The target is a DUF1076 domain-containing protein from Enterobacteriaceae.

Target sequence: MADSVENQLNGGNSFLDVFSTYMGQVISEFMHSNDNRIELLQRRLHSCSFLVNIEEMSYIDEALQCPITLAIPQRGVFLRNAEGSRVCSLYDEMALSRIINDGMHHPLSREPITLSMLVAREQCEFDCSIGHFTVRSDCYSV

Starting nanobody, numbered sequentially along the chain: QVQLVESGGGLVQAGGSLRLSCAASGSISSYSIMGWYRQAPGKQRELVAAIISGSYILYADSVKGRFTLSRDNAKNTVYLQMNSLKPEDTAVYYCNVRSDAIYWGQGTQVTVSS

The two are predicted to dock like this:
């Protein structure tokens, strides 16, 4: 009885090696549940990021400035100004990525950053009537 | 409304150090973002270092490990310790604090000679 258990534990592809790897992954995921949220936010950030073309977006230089760097980003991403806000701002991808990676809150609203705050380029337009970028608005008549 | 006064700039040889100070006329603890930006001739203004949401410090890659941002809320002052200075650090350095409104200092020249 005891010998067979010890033999199983000493095998080359032993249950203990597989179990230790699995439990290490489970413990890592459990202890880093915040890290899983950070990874999802980073994937959303990168999928929403784009090269800023000033000639195509030349309406207002101030509207193109990242709130963090106060410069026009080379690669940008739109972030809602607060949860549920239709108004968004253009952020430098790398600056926002560092804030998200370190688990920091929204630079302006101070609330947690959520997936819904990160908006794809094609879903944001400059709204001439209010002078800000906004989430999906048909501005053809403007 | 807050006024910002920068000091500590000047001429220094490569490898040298400078400490910039930004004294505010009022409390700085309520601002969401505060820090230093710089602009070299013919270039866009760039972030050097900023305190975000009161405690997180973001550094530009070009200055990491050489510059240290700090603050003293009792003195309403933000500091930038600049070590191992390089000629490419030559610029006008501007202090900035921000929440709803953005406040800039007048700038202080830093010149690093080779």

Every structure and outcome here comes from computer prediction rather than measurement at the bench.

Round 1 makes G54N/L58F, and the design ranks higher than the starting nanobody, becoming the baseline. In the binder's CDR2, Leu58 rests against Ala95 and Arg98 on a target helix. Phe58 keeps those contacts and also reaches the target's Ile68 and Ile99, while Asn54 only grazes target Arg110. An aromatic ring filling out a hydrophobic patch is a plausible explanation, though the substitutions are not tested separately here.

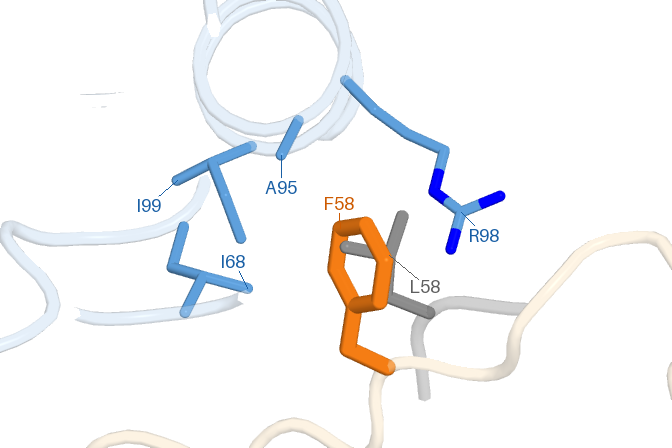
L58F, with the old side chain in gray, the new one in orange, and target residues Ile68, Ala95, Arg98 and Ile99 in blue. Dashes in these pictures mark polar contacts in a single prediction; the description keeps to bonds found in a majority of the models.

Round 2 tries S32T, which is predicted to be harmless but no improvement, so the baseline stays. Ser32 in CDR1 lies against the target's Leu108. Threonine, also small and polar, only brushes that residue and its neighbors Pro107 and Arg110, so its extra methyl group seems to add little.

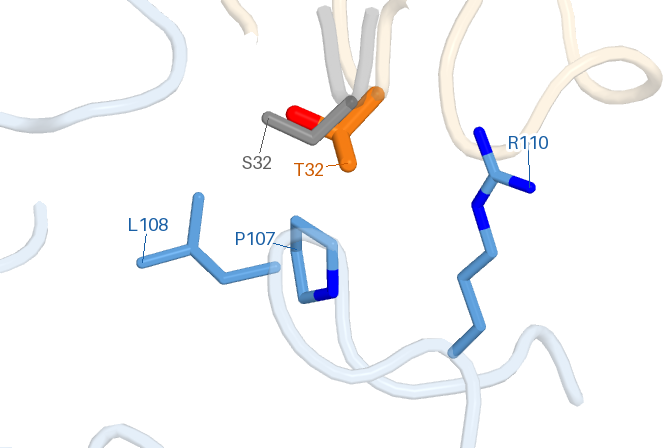
S32T beside the target's Pro107, Leu108 and Arg110.

With N54G/D100E in round 3, predicted affinity holds about level, and neither substitution is kept. Binder position 54 skims target Arg110 as either asparagine or glycine, and neither acid at CDR3 position 100 makes a lasting contact. That Asn54 can go at no apparent cost points toward Phe58 as the source of the first gain.

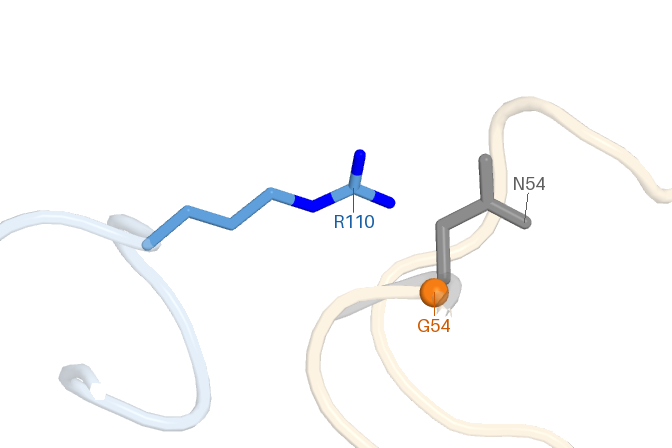
N54G near the target's Arg110.

Round 4 introduces I33H, which ranks far worse and is discarded. Ile33 in CDR1 sits against the target's Pro67. With histidine there, the binder cannot be placed reliably, so there are no new contacts to read. A polar ring may be a poor substitute for an aliphatic side chain on this nonpolar surface.

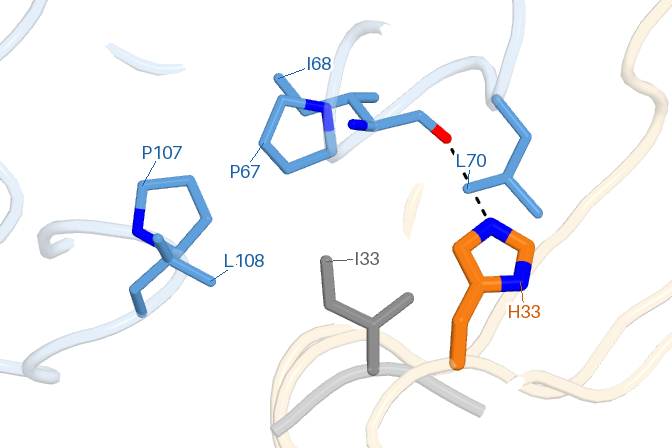
I33H among the target's Pro67, Ile68, Leu70, Pro107 and Leu108.

In round 5, Y56I makes predicted affinity fall sharply, and the tyrosine stays. Tyr56 in CDR2 lies across the target's Ile99, Asp102 and Met104 and hydrogen-bonds to Asp102. Isoleucine touches target Arg98, Ile99 and Asp102, but loses both Met104 and the hydrogen bond. Hydrophobic contact alone appears insufficient here.

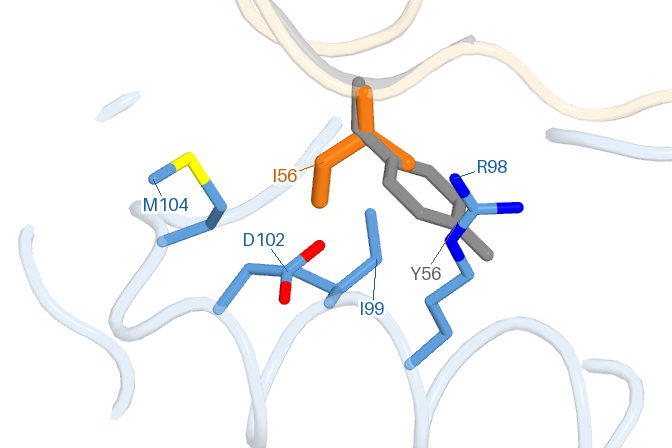
Y56I with the target's Arg98, Ile99, Asp102 and Met104, the old binder overlaid on the new pose.

Round 6 pairs N54Y/R98L, ranks far lower and is dropped. In the baseline, the binder's own Arg98, in CDR3, leans on target Leu108, while Asn54 is peripheral. The variant has no dependable pose. Either the bulk added at 54 or the loss of a long, charged side chain at 98 could be responsible.

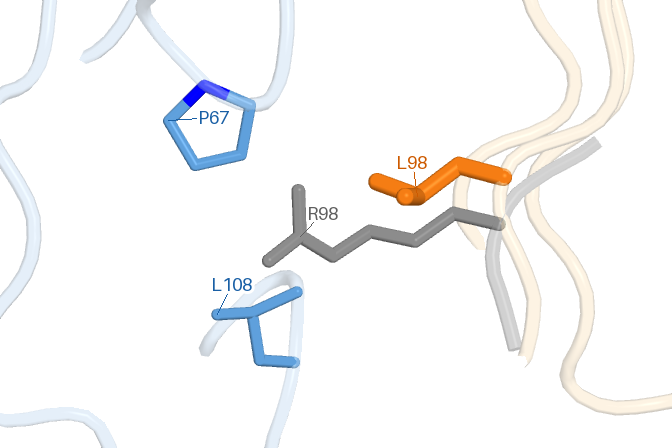
The binder's R98L beside the target's Pro67 and Leu108.

F58G/Y59H, in round 7, is predicted to be very harmful and is not carried forward. Glycine removes the ring that covers target Ile68, Ala95, Arg98 and Ile99, and no trustworthy pose emerges for the variant. Because the binder's Tyr59 bonds to target Arg98 through its backbone, which histidine also has, losing Phe58 is the likelier cause, though the pair leaves this unproven.

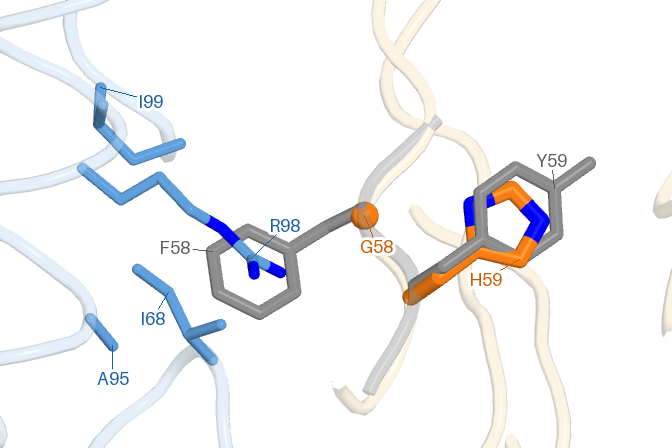
F58G/Y59H overlaid on the earlier design's pose, with the target's Ile68, Ala95, Arg98 and Ile99.

Round 8 brings S53A/I102R, and predicted affinity rises, making this the new baseline. Ala53 gives up serine's hydrogen bonds to the backbone of target His106 and Pro107 but still touches Arg110. Binder position 102 meets target Leu70 both before and after. Meanwhile, the binder's Tyr56 switches its hydrogen bond from target Asp102 to the backbone of His105. These contacts do not clearly explain the gain, and neither substitution can claim it alone.

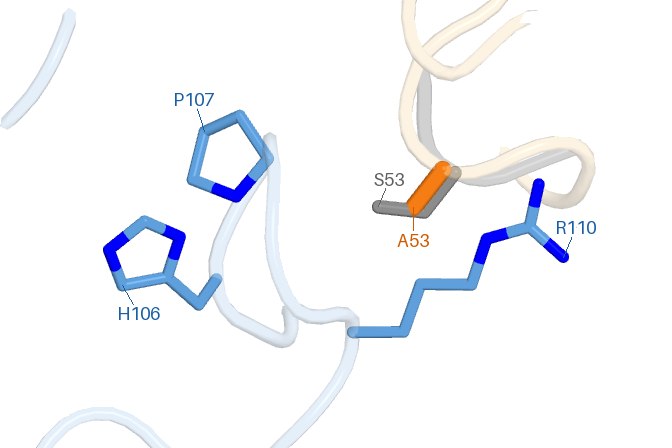
S53A next to the target's His106, Pro107 and Arg110.

Round 9 tests S32A/N54G, which ranks lower and is set aside. Ala32 loses serine's contact with target Leu108, and Gly54 loses asparagine's light touch on Arg110. The binder's Ile33 also comes away from target Pro67. Since N54G is tolerated in round 3, suspicion falls on S32A, although the baseline has changed in between.

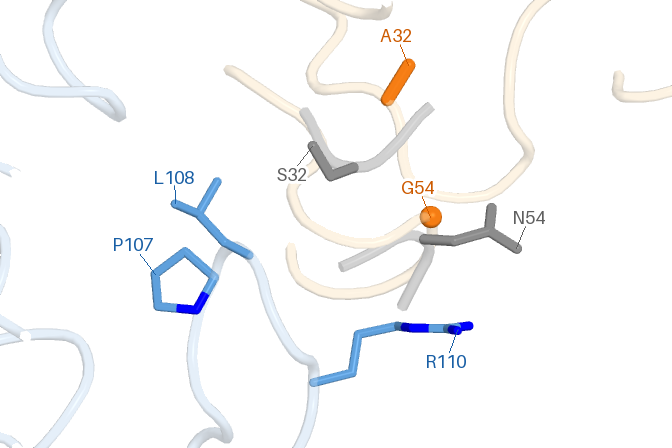
S32A/N54G with the target's Pro107, Leu108 and Arg110.

In round 10, Y31F leaves the ranking essentially unchanged, and the baseline keeps its tyrosine. Tyr31 in CDR1 hardly reaches target Arg110, while Phe31 hydrogen-bonds to it through the backbone. That bond needs no particular side chain, and the tyrosine hydroxyl seems dispensable here.

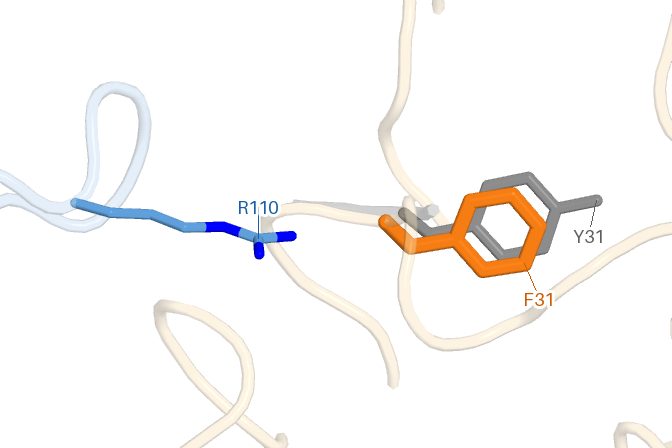
Y31F beside the target's Arg110.

Round 11 combines Y56N/R102Q, and predicted affinity falls, so both are rejected. Asn56 still meets target Met104 but lacks tyrosine's contact with Ile99 and its bond to the His105 backbone. Gln102 only skirts target Gln65 and Leu70, where arginine rested against Leu70. Asparagine may be too short to do tyrosine's job, though this round cannot divide the blame.

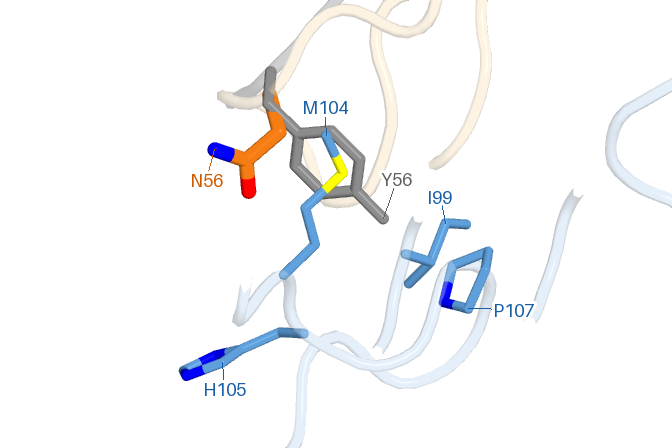
Y56N among the target's Ile99, Met104, His105 and Pro107.

Round 12 makes the single substitution I52F, which is predicted to be helpful and joins the baseline. Ile52 in CDR2 touches target Ile68 and Pro107. Phenylalanine keeps both and adds Ile99, His105 and His106, suggesting that the larger ring fills the space between the target's helix and loops. Nearby, the binder's Asn54 gains a hydrogen bond to target His105, and Tyr56 regains its bond to target Asp102.

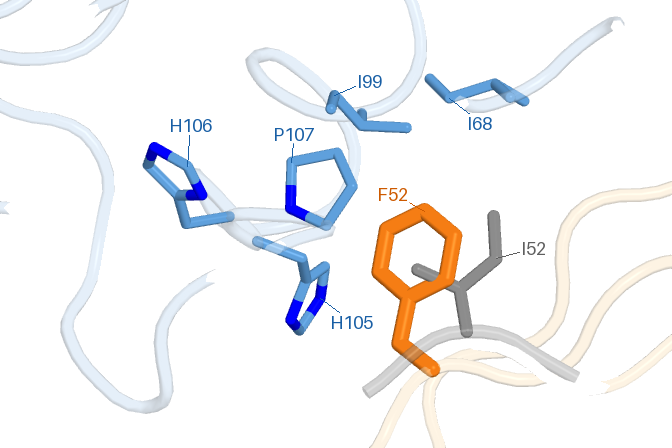
I52F with the target's Ile68, Ile99, His105, His106 and Pro107.

With S32F/N96V in round 13, the design ranks far worse and is abandoned. Ser32 now only brushes target Pro107 and Leu108, while Asn96 in CDR3 sits against target Leu70. The variant's placement is too uncertain to interpret. Phenylalanine could crowd the target loop, or branched valine could disturb the base of CDR3.

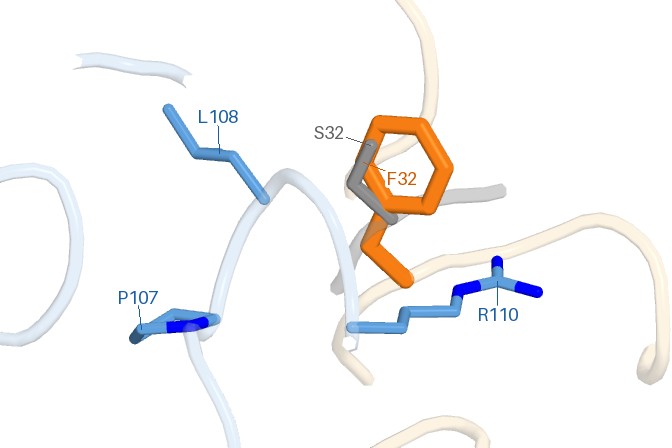
S32F near the target's Pro107, Leu108 and Arg110.

Round 14 tries F52Y/N96P, and predicted affinity falls steeply, leaving the baseline in place. No reliable pose shows what becomes of the broad contacts of Phe52, or of the contact between Asn96 and target Leu70. An added hydroxyl may not fit at 52, and proline may distort the backbone at 96. Both variants that replace Asn96 fare badly, but each carries another substitution.

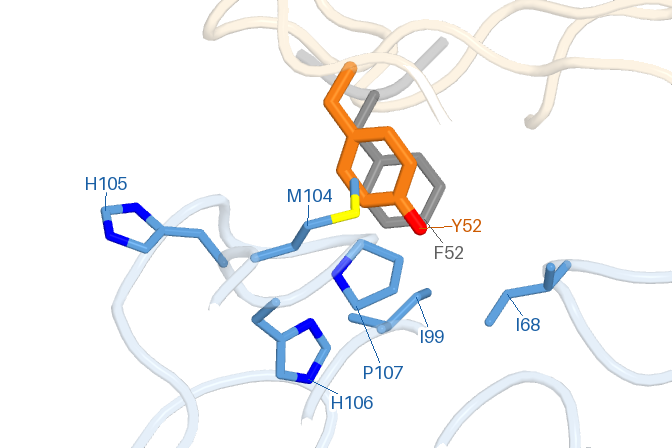
F52Y amid the target's Ile68, Ile99, Met104, His105, His106 and Pro107.

Y56F, in round 15, ranks far lower and is not kept. Only a hydroxyl is removed, but with it goes the hydrogen bond to target Asp102. The ring stays on target Ile99 and shifts from Asp102 and His105 to Met104, while the binder's Phe52 loses target His105 and His106. The hydroxyl may therefore help seat this whole stretch of CDR2.

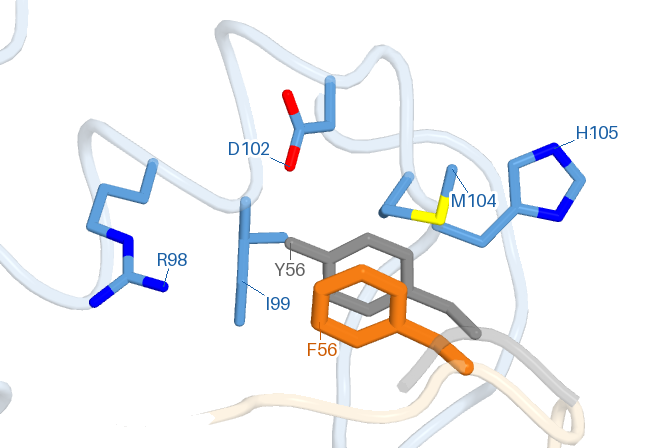
Y56F with the target's Arg98, Ile99, Asp102, Met104 and His105.

Round 16 tests R102Q alone, and it is predicted to be harmless, ranking about level, so arginine stays. The binder's Arg102 now hydrogen-bonds to target Gln65, and glutamine trades that for contact with Leu70. A positive charge seems unnecessary here, which suggests that Y56N drives the loss in round 11.

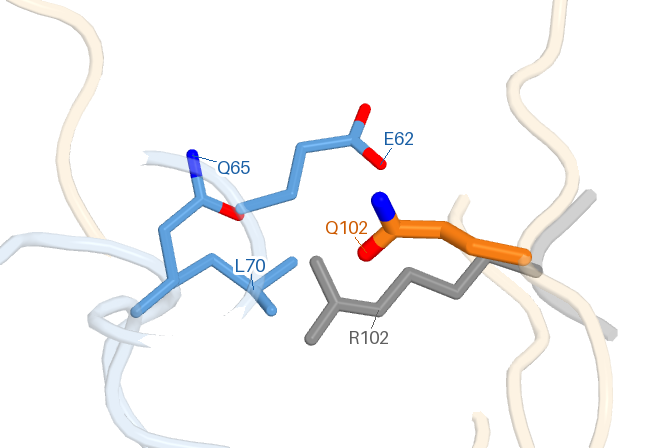
The binder's R102Q near the target's Glu62, Gln65 and Leu70.

Round 17 applies I33V/F52I, which is predicted to be strongly harmful, and the baseline stands. Ile33 rests on target Pro107, whereas the shorter valine only grazes Pro107 and Pro67. Ile52 gives up target Ile99, His105 and His106, and the bond from Asn54 to His105 disappears. Undoing round 12 probably explains some of the loss, and trimming Ile33 may add to it.

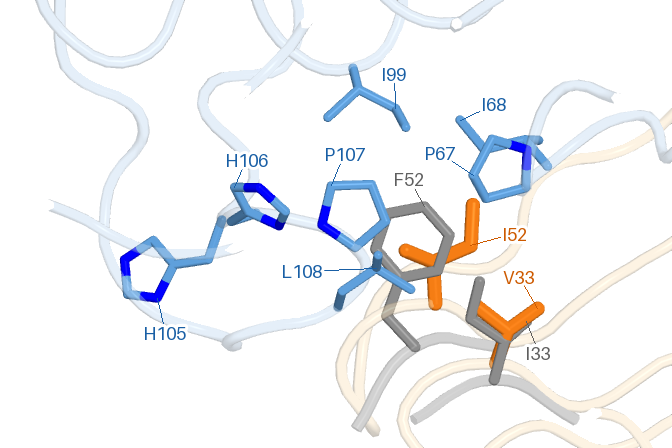
I33V/F52I with target residues including Pro67, Ile68, Ile99, His105, His106 and Pro107.

The best design is the one from round 12, carrying I52F/S53A/G54N/L58F/I102R. It ranks far higher than the starting nanobody, and its interface is predicted with confidence.

Final sequence: QVQLVESGGGLVQAGGSLRLSCAASGSISSYSIMGWYRQAPGKQRELVAAIFANSYIFYADSVKGRFTLSRDNAKNTVYLQMNSLKPEDTAVYYCNVRSDARYWGQGTQVTVSS

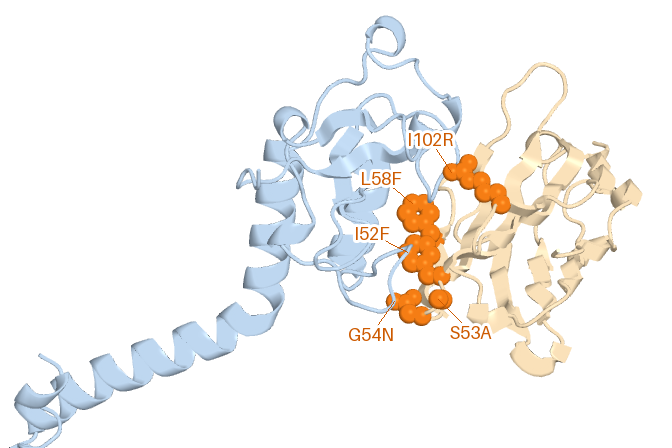
The whole final complex, with the target in pale blue, the binder in pale orange, and side chains that differ from the start as orange spheres.

Against this target, the predictions favor an aromatic CDR2. Phe52 spans target Ile68, Ile99 and the loop from His105 to Pro107, while Phe58 covers Ile68 and the helix at Ala95, Arg98 and Ile99. Binder position 56 is best as tyrosine, apparently because it offers both a ring for target Ile99 and a hydroxyl for Asp102.

Around that core, the favored design keeps hydrophobic Ile33 against target Pro107 and gathers its Tyr37, Asn96, Arg98 and Trp104 around target Leu70. Tyr37 also bonds to the backbone of target Ile68, and the binder's Asp61 forms a salt bridge with target Arg98, though these framework residues are never varied. Binder positions 31, 100 and 102 tolerate modest changes, and 32 accepts serine or threonine.

The predictions argue most directly against replacing Tyr56, shrinking Phe52 or putting histidine at 33. Evidence from paired substitutions also suggests keeping the ring at 58, avoiding bulky residues at 32 and 54, and leaving the binder's Asn96 and Arg98 in place.